The starting design was an 80-residue helical minibinder directed at a minor capsid protein from Bacillaceae.

Target sequence: MDFIKQISNYLTKNAPLNAPLVSPILSSDASSVAIRETPSSVGARYINKGKTLHFQFQILVKDPSIIKARETINTIFTAIDGLPSAAITSTDGSFLMTKCECSTLPSWVETNERNEHIYTAIFVAEIEQGGK

Starting design: SDDEEWFEELLQELPEEHRPLFRRLIRAAGLDYEMIRRMDVDELIDRFEKAQKQNNIDDEEFDDALSAFIIRWEKRRRAS

The two are predicted to dock like this:
Amino acid sequence: MDFIKQISNYLTKNAPLNAPLVSPILSSDASSVAIRETPSSVGARYINKGKTLHFQFQILVKDPSIIKARETINTIFTAIDGLPSAAITSTDGSFLMTKCECSTLPSWVETNERNEHIYTAIFVAEIEQGGK
Amino acid sequence: SDDEEWFEELLQELPEEHRPLFRRLIRAAGLDYEMIRRMDVDELIDRFEKAQKQNNIDDEEFDDALSAFIIRWEKRRRAS
């Protein structure tokens, strides 16, 4: 299932980022944006073995400018919080996203030893996968 | 006061060119030294941004100064 790839493509096309989006961790560059899946859960299971997943993922933004880090994480939040059904599409029909919502609002994490400021937000996407 | 001394020591760690700006921002934001010392980082930035806009401070000047301030402010708070 290629959900992380598809949401990453969506963000790259629809949000001005401070750096290219990478996965699963921030790069060593001073400016970086990363996306990673965090522990997720299974929602509903259907008689035909179809299921709903609650895909949780985290965005991290790092920048020497605290204003740029804040602007970037907030731009990402605006781009994906509240996305409706089918806003993110699979290339192979492996999933249908029904919604995506922010679960942890953009917030400062730390300023690291290299004086780079780190922000995070966490989102949950509801994903339907076909039965089999 | 202890909070005022803490803040003045923080300012002495900043590059000299940024010090007058933060004295202006604190006055314009109506922040006392206790609030600055204890405030959440994002709330502090929001208050400084509001004061920046109200005082027509250049965005690039503000960004440079704020990054320098937050680096030292955060380290000093952690040092207890």

Binder helices 4 and 5 lay across a short target helix and the neighbouring strands. Binder Ile45, Phe62, Leu66 and Ile70 covered target Ile66 and Ile67, while binder Val41 and Glu74 rested on target Trp108. Binder Asp42, Asp46 and Glu49 formed salt bridges with target Arg70, and binder Asp63 and Ser67 hydrogen-bonded to the target's Pro64–Ile66 stretch.

Nothing was tested at the bench, and all structures and binding effects are a model's predictions. Each mutant was built on and compared with the template, the best design up to that point. All substitutions were in the binder.

## Mutant 1

F22M/E49L was predicted to bind more tightly and became the template. Binder Glu49 had touched target Ile67 and paired with Arg70, whereas the leucine packed against Arg70, whose long side chain offers some nonpolar surface. Binder Asp42 lost its links to target Arg70 and Tyr119, but binder Ile45 reached target Trp108. Binder Met22, in helix 2, made no lasting target contact, and its share of the gain was unresolved.

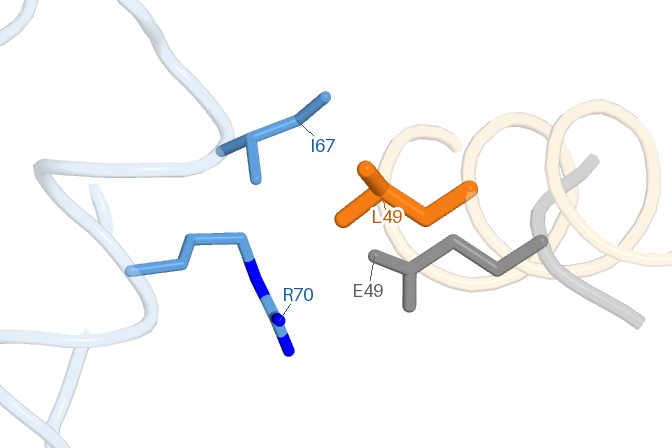
E49L beside target Ile67 and Arg70, with the old side chain gray, the new one orange and target residues blue. In every panel, a dashed line is a polar contact in that particular model; the text follows the consensus of the predictions, so the two can differ.

## Mutant 2

L49E/D59P/L66Q was expected to hurt greatly. Binder Leu49, Asp59 and Leu66 had rested on target Arg70, Ile67 and Ile66, respectively, but the mutant could not be placed reliably. A polar glutamine facing hydrophobic surface, or a proline in helix 5, may have contributed.

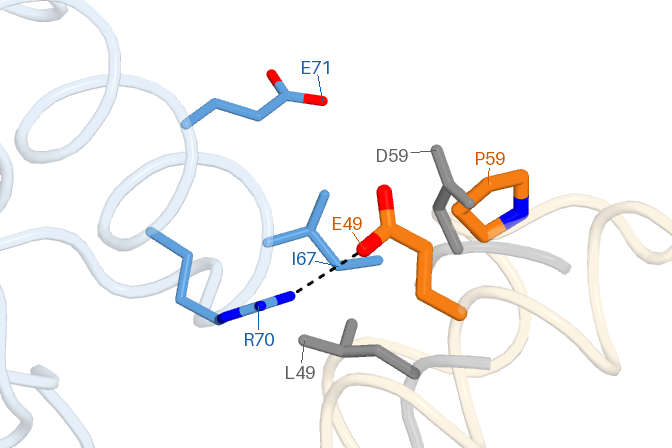
L49E and D59P with target Ile67, Arg70 and Glu71.

## Mutant 3

Predicted binding was much weaker for D63H/S67Y, and its position on the target was uncertain. In the template, binder Asp63 hydrogen-bonded to target Ser65 and the Ile66 backbone, and binder Ser67 to target His117. Bulky rings probably did not fit these close polar contacts.

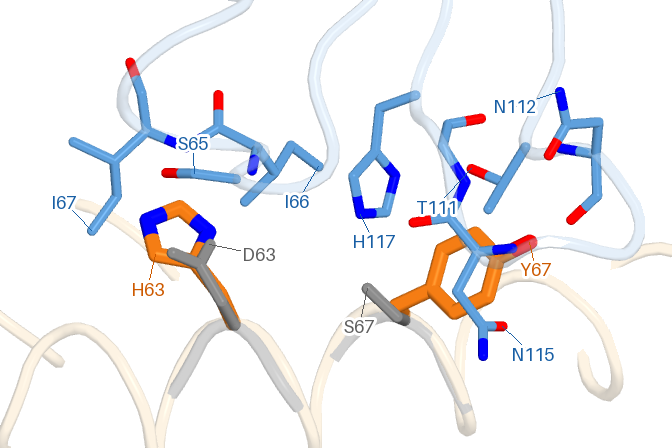
D63H/S67Y laid onto the earlier pose, near target Ser65, Ile66, Asn115 and His117.

## Mutant 4

I70F/I71A was expected to help and was carried forward. The binder shifted, so that its residue 70 moved from target Trp108 to Ile66, and its residue 71 from target Thr111 to Asn115. Binder Asp42 regained target Arg70 and Tyr119, while binder Leu49 left Arg70. A larger ring beside a smaller neighbour may have seated helix 5 better.

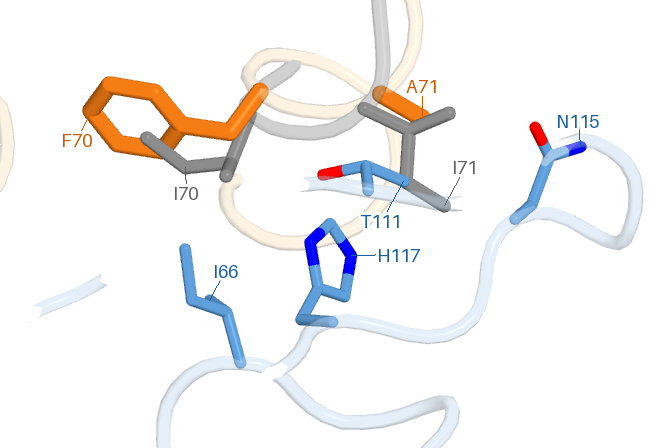
I70F/I71A with target Ile66, Thr111, Asn115 and His117, the old binder laid onto the new pose.

## Mutant 5

L66F/F70L was predicted to bind more weakly. Binder Phe66 packed on target Ile66, which the leucine had only grazed, but binder residue 70 turned from Ile66 to target Trp108. Binder Asp42 lost target Arg70 and Tyr119. Moving the ring one helical turn apparently did not reproduce the fit.

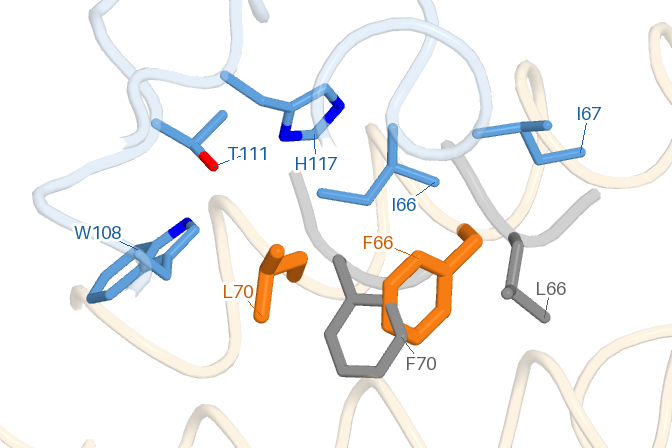
L66F/F70L near target Ile66, Ile67 and Trp108.

## Mutant 6

A large loss of affinity was predicted for I45L/S80Q. Binder Ile45 had spanned target Ile66 and Arg70, and the leucine kept only Arg70. Because the binder's terminal residue 80 had no steady target contact in either form, the altered branching at position 45 was the likelier cause.

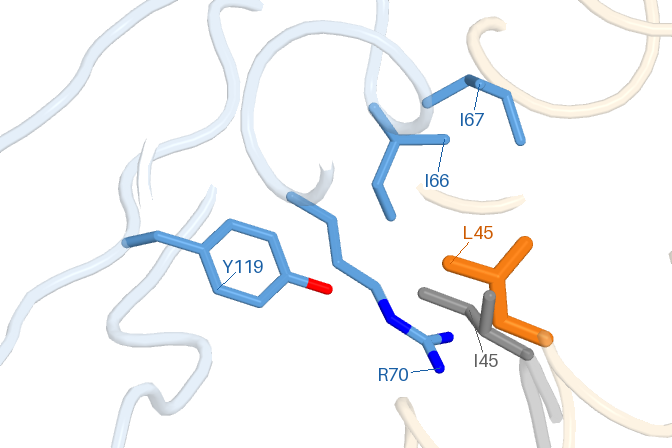
I45L among target Ile66, Ile67, Arg70 and Tyr119.

## Mutant 7

D2R/F48L/D59P was expected to hurt. None of these binder positions held a stable target contact before or after, so the interface did not explain the result. A smaller side chain in helix 4 or a proline in helix 5 could have disturbed the binder's own fold.

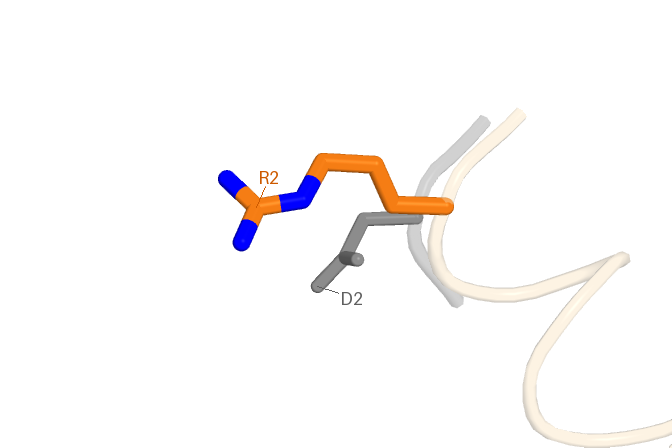
D2R, with no target residue close enough to be drawn.

## Mutant 8

With V41R/D42E/E74V, modelled binding weakened. Binder residues 41 and 74 stayed on target Trp108, although the latter lost Thr111. Binder Glu42 kept target Arg70 and Tyr119 but not the hydrogen bond to the Trp108 backbone, which may require aspartate's shorter reach. A salt bridge from binder Arg78 to target Glu110 also disappeared.

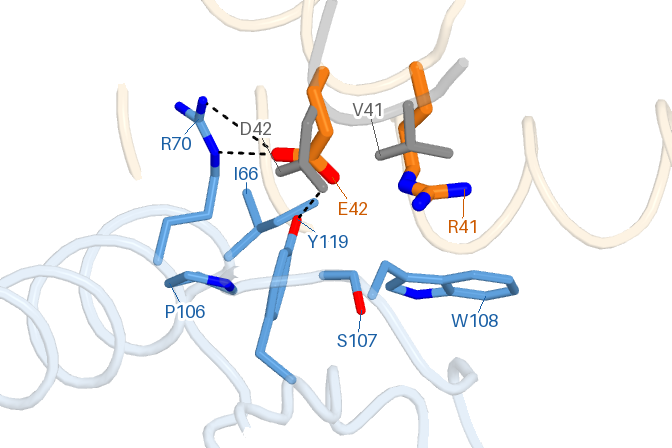
V41R and D42E with target Arg70, Trp108 and Tyr119.

## Mutant 9

S67T/K75L was predicted to bind much more weakly. Binder Ser67 had hydrogen-bonded to the backbone of target Pro64 and Ile66, whereas the threonine lay against target Asn115 and His117, bonding only to the latter. Its extra methyl may have crowded the site. Binder Leu75 could not keep the lysine's hydrogen bond to target Asn115, and binder Phe70 left target Ile66.

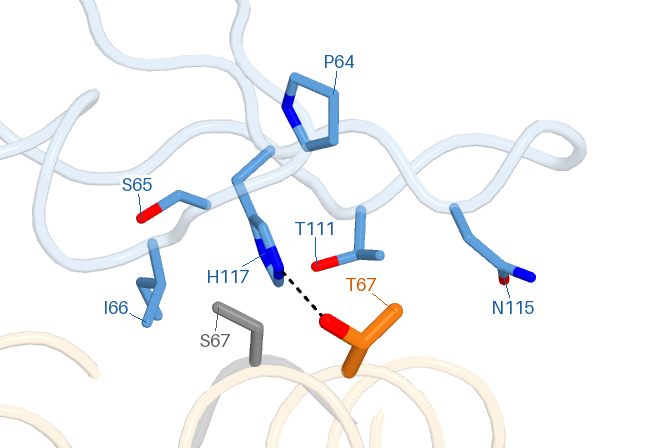
S67T near target Pro64, Ile66, Asn115 and His117.

## Mutant 10

Tighter binding was predicted for A68E/E74A/R76E, which became the template. Binder Glu74 had touched target Trp108 and Thr111, and the alanine kept only Thr111. Binder Arg78 exchanged its salt bridge with target Glu110 for a hydrogen bond to the Thr111 backbone, and binder Lys75 released target Asn115. Removing an acid near target Glu110 may have helped, though binder positions 68 and 76, both off the interface, could have acted indirectly.

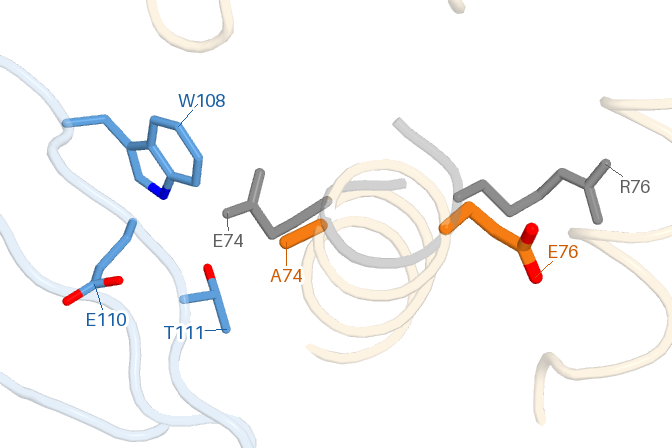
E74A and R76E with target Trp108, Glu110 and Thr111.

## Mutant 11

S67P/A71G was expected to hurt severely. Binder Pro67 touched target Ser65 but lacked the serine's hydrogen bonds to target Ile66 and His117, and binder Gly71 only brushed target Asn115, where the alanine had packed. Binder Phe62 and Asp63 lost their hold on target Ile67 and Ser65, respectively. Both new residues tend to destabilize helices.

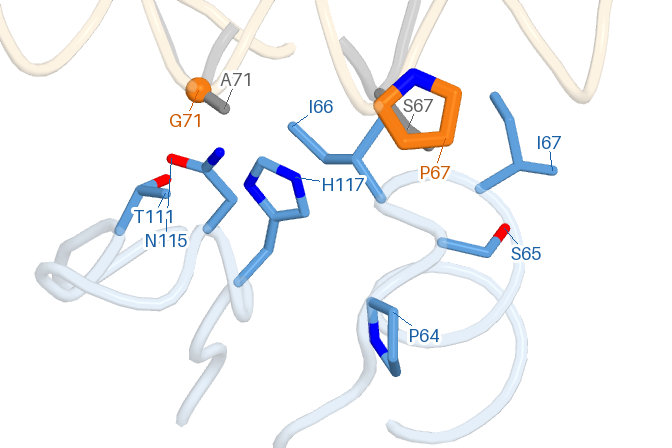
S67P/A71G near target Ser65, Ile66, Asn115 and His117.

## Mutant 12

I45L/F70Y was predicted to bind far more weakly. Binder Leu45 retained target Ile66 and Arg70 and added Ile67, while binder Tyr70 stayed on target Ile66. The contacts thus gave no clear explanation, although leucine's shape or a hydroxyl beside nonpolar surface might have fitted poorly.

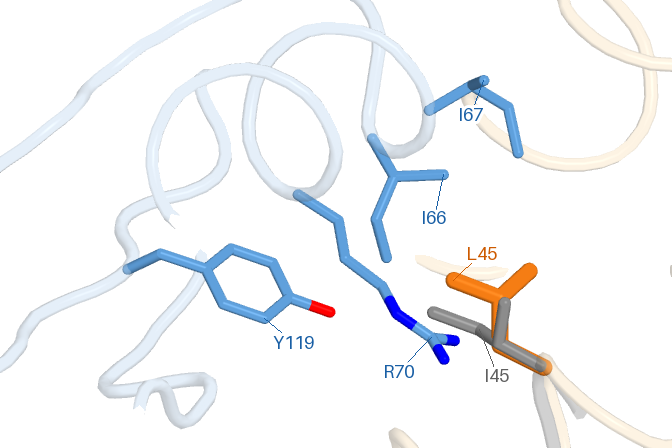
I45L with target Ile66, Ile67, Arg70 and Tyr119.

## Mutant 13

For D63S/L66D/R78A, predicted affinity fell sharply. The binder adopted a different pose, with its residue 78 on target Arg45 instead of Thr111. Binder Ser63 lost the aspartate's contacts with target Ser65 and Ile67, and binder Asp66 made no steady contact. A charge at position 66 was probably ill-suited to the target isoleucines that the leucine had bordered.

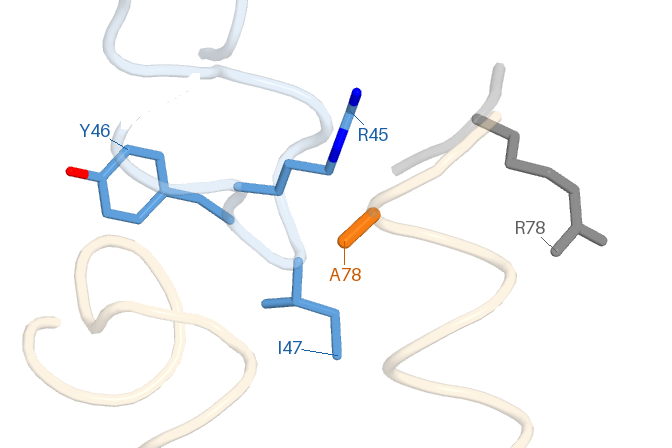
R78A near target Arg45, Tyr46 and Ile47, the old binder laid onto the new pose.

## Mutant 14

D46L/A74P was expected to hurt. Binder Leu46 could not replace the aspartate's salt bridge with target Arg70, and binder Asp42 also lost Arg70, along with target Tyr119. Binder Pro74 gave up the alanine's contact with target Thr111 and may have bent helix 5.

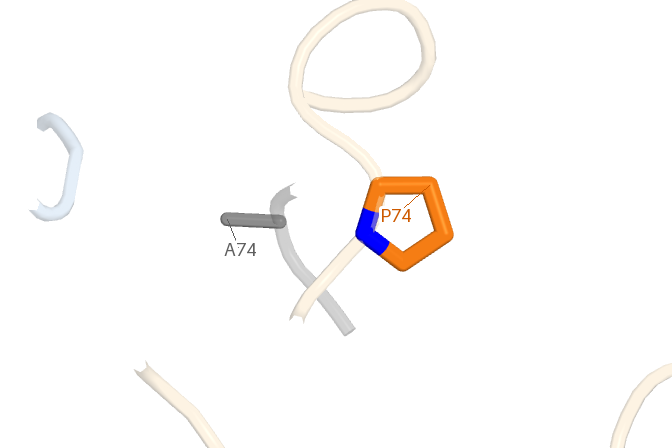
A74P, with the old binder laid onto the new pose and no target residue near enough to be drawn.

## Mutant 15

Much weaker binding was predicted for V41T/R78H. Binder Thr41 remained on target Trp108, but with a hydroxyl in place of a methyl, plausibly a poorer partner for the ring. Binder His78 lost the arginine's hydrogen bond to target Thr111, and binder Ala74 also left Thr111.

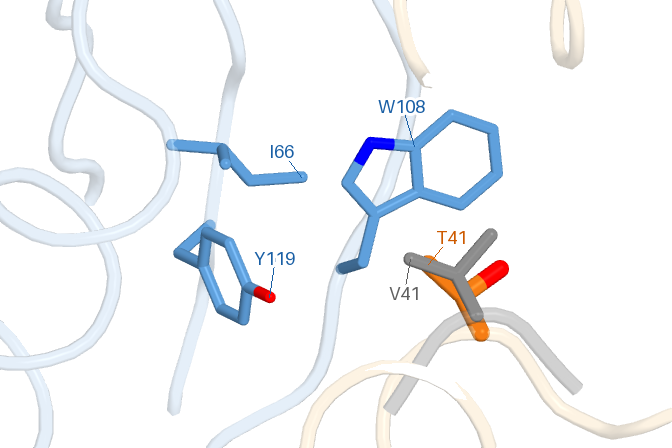
V41T beside target Ile66, Trp108 and Tyr119.

## Mutant 16

R72A/R78I left predicted binding essentially unchanged, and the template was kept. Binder residue 72 lost a marginal contact with target Asn115, and binder residues 74 and 78 again parted from target Thr111. These contacts therefore seemed dispensable, which cast suspicion on V41T in the previous mutant.

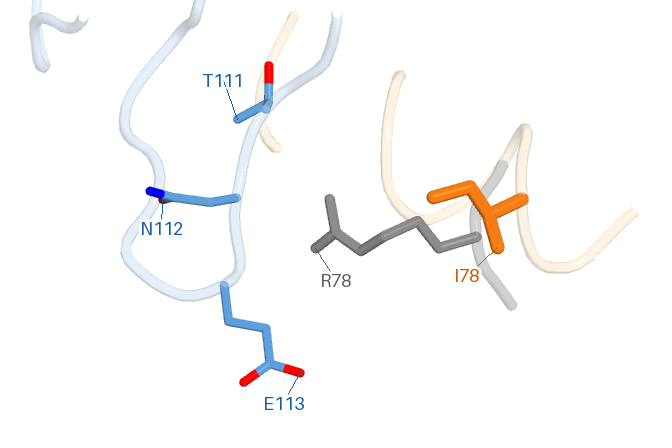
R78I near target Thr111, Asn112 and Glu113.

## Mutant 17

S67T/A74G was predicted to bind much more weakly, and no dependable pose emerged. Binder Ser67 had bonded to target Ile66 and His117, and binder Ala74 had touched target Thr111. As in mutant 9, threonine may have been too bulky, and glycine could have loosened the helix.

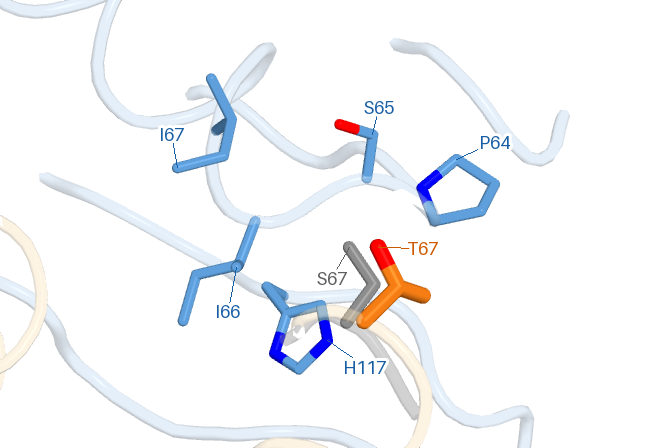
S67T with target Pro64, Ser65, Ile66 and His117.

## Mutant 18

I45L/L66A/A74G was expected to hurt. Binder Leu45 added target Ile67 to the isoleucine's contacts, binder Ala66 only skimmed target Ile66, and binder Gly74 left target Thr111 for a faint contact with Trp108. This loss was milder than that of mutant 17, which shared A74G, suggesting that S67T had added to the damage there.

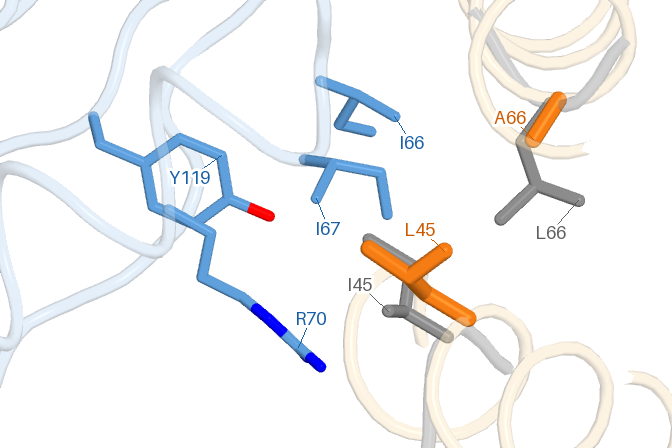
I45L and L66A near target Ile66, Ile67, Arg70 and Tyr119.

## Final design

The best design was mutant 10, which carried F22M/E49L/A68E/I70F/I71A/E74A/R76E. It was predicted to bind far more tightly than the starting design, with a confidently modelled interface.

Final sequence: SDDEEWFEELLQELPEEHRPLMRRLIRAAGLDYEMIRRMDVDELIDRFLKAQKQNNIDDEEFDDALSEFFARWAKERRAS

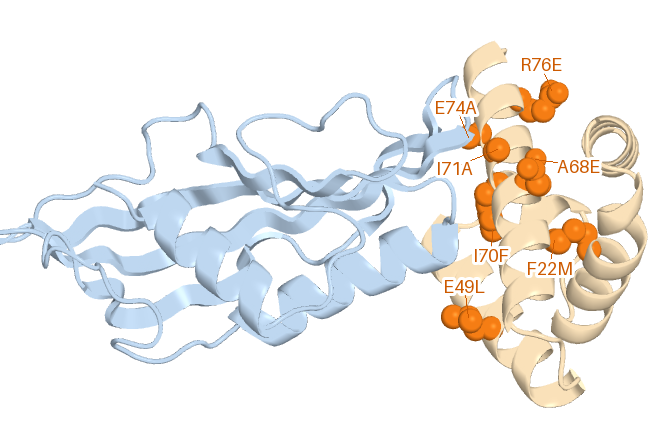
The final complex, with the target pale blue, the binder pale orange and side chains that differ from the start as orange spheres.

## What the target wants

The predictions favored nonpolar cover for target Ile66, Ile67 and Trp108, supplied by binder Val41, Ile45, Phe62, Phe70 and Trp73. They also favored short polar anchors: binder Asp42 against target Arg70, Trp108 and Tyr119, binder Asp46 against Arg70, binder Asp63 against target Ser65, and binder Ser67 against target Ile66 and His117. Small alanines at binder positions 71 and 74 suited the surface at target Asn115 and Thr111, whereas binder Arg78 appeared replaceable.

The predictions disfavored mutants with leucine at binder position 45, anything larger than serine at 67, polar residues at 41 or 66, or proline or glycine in helix 5. Because every mutant combined substitutions, these preferences remained inferences, best supported where they recurred, as at binder positions 45 and 67.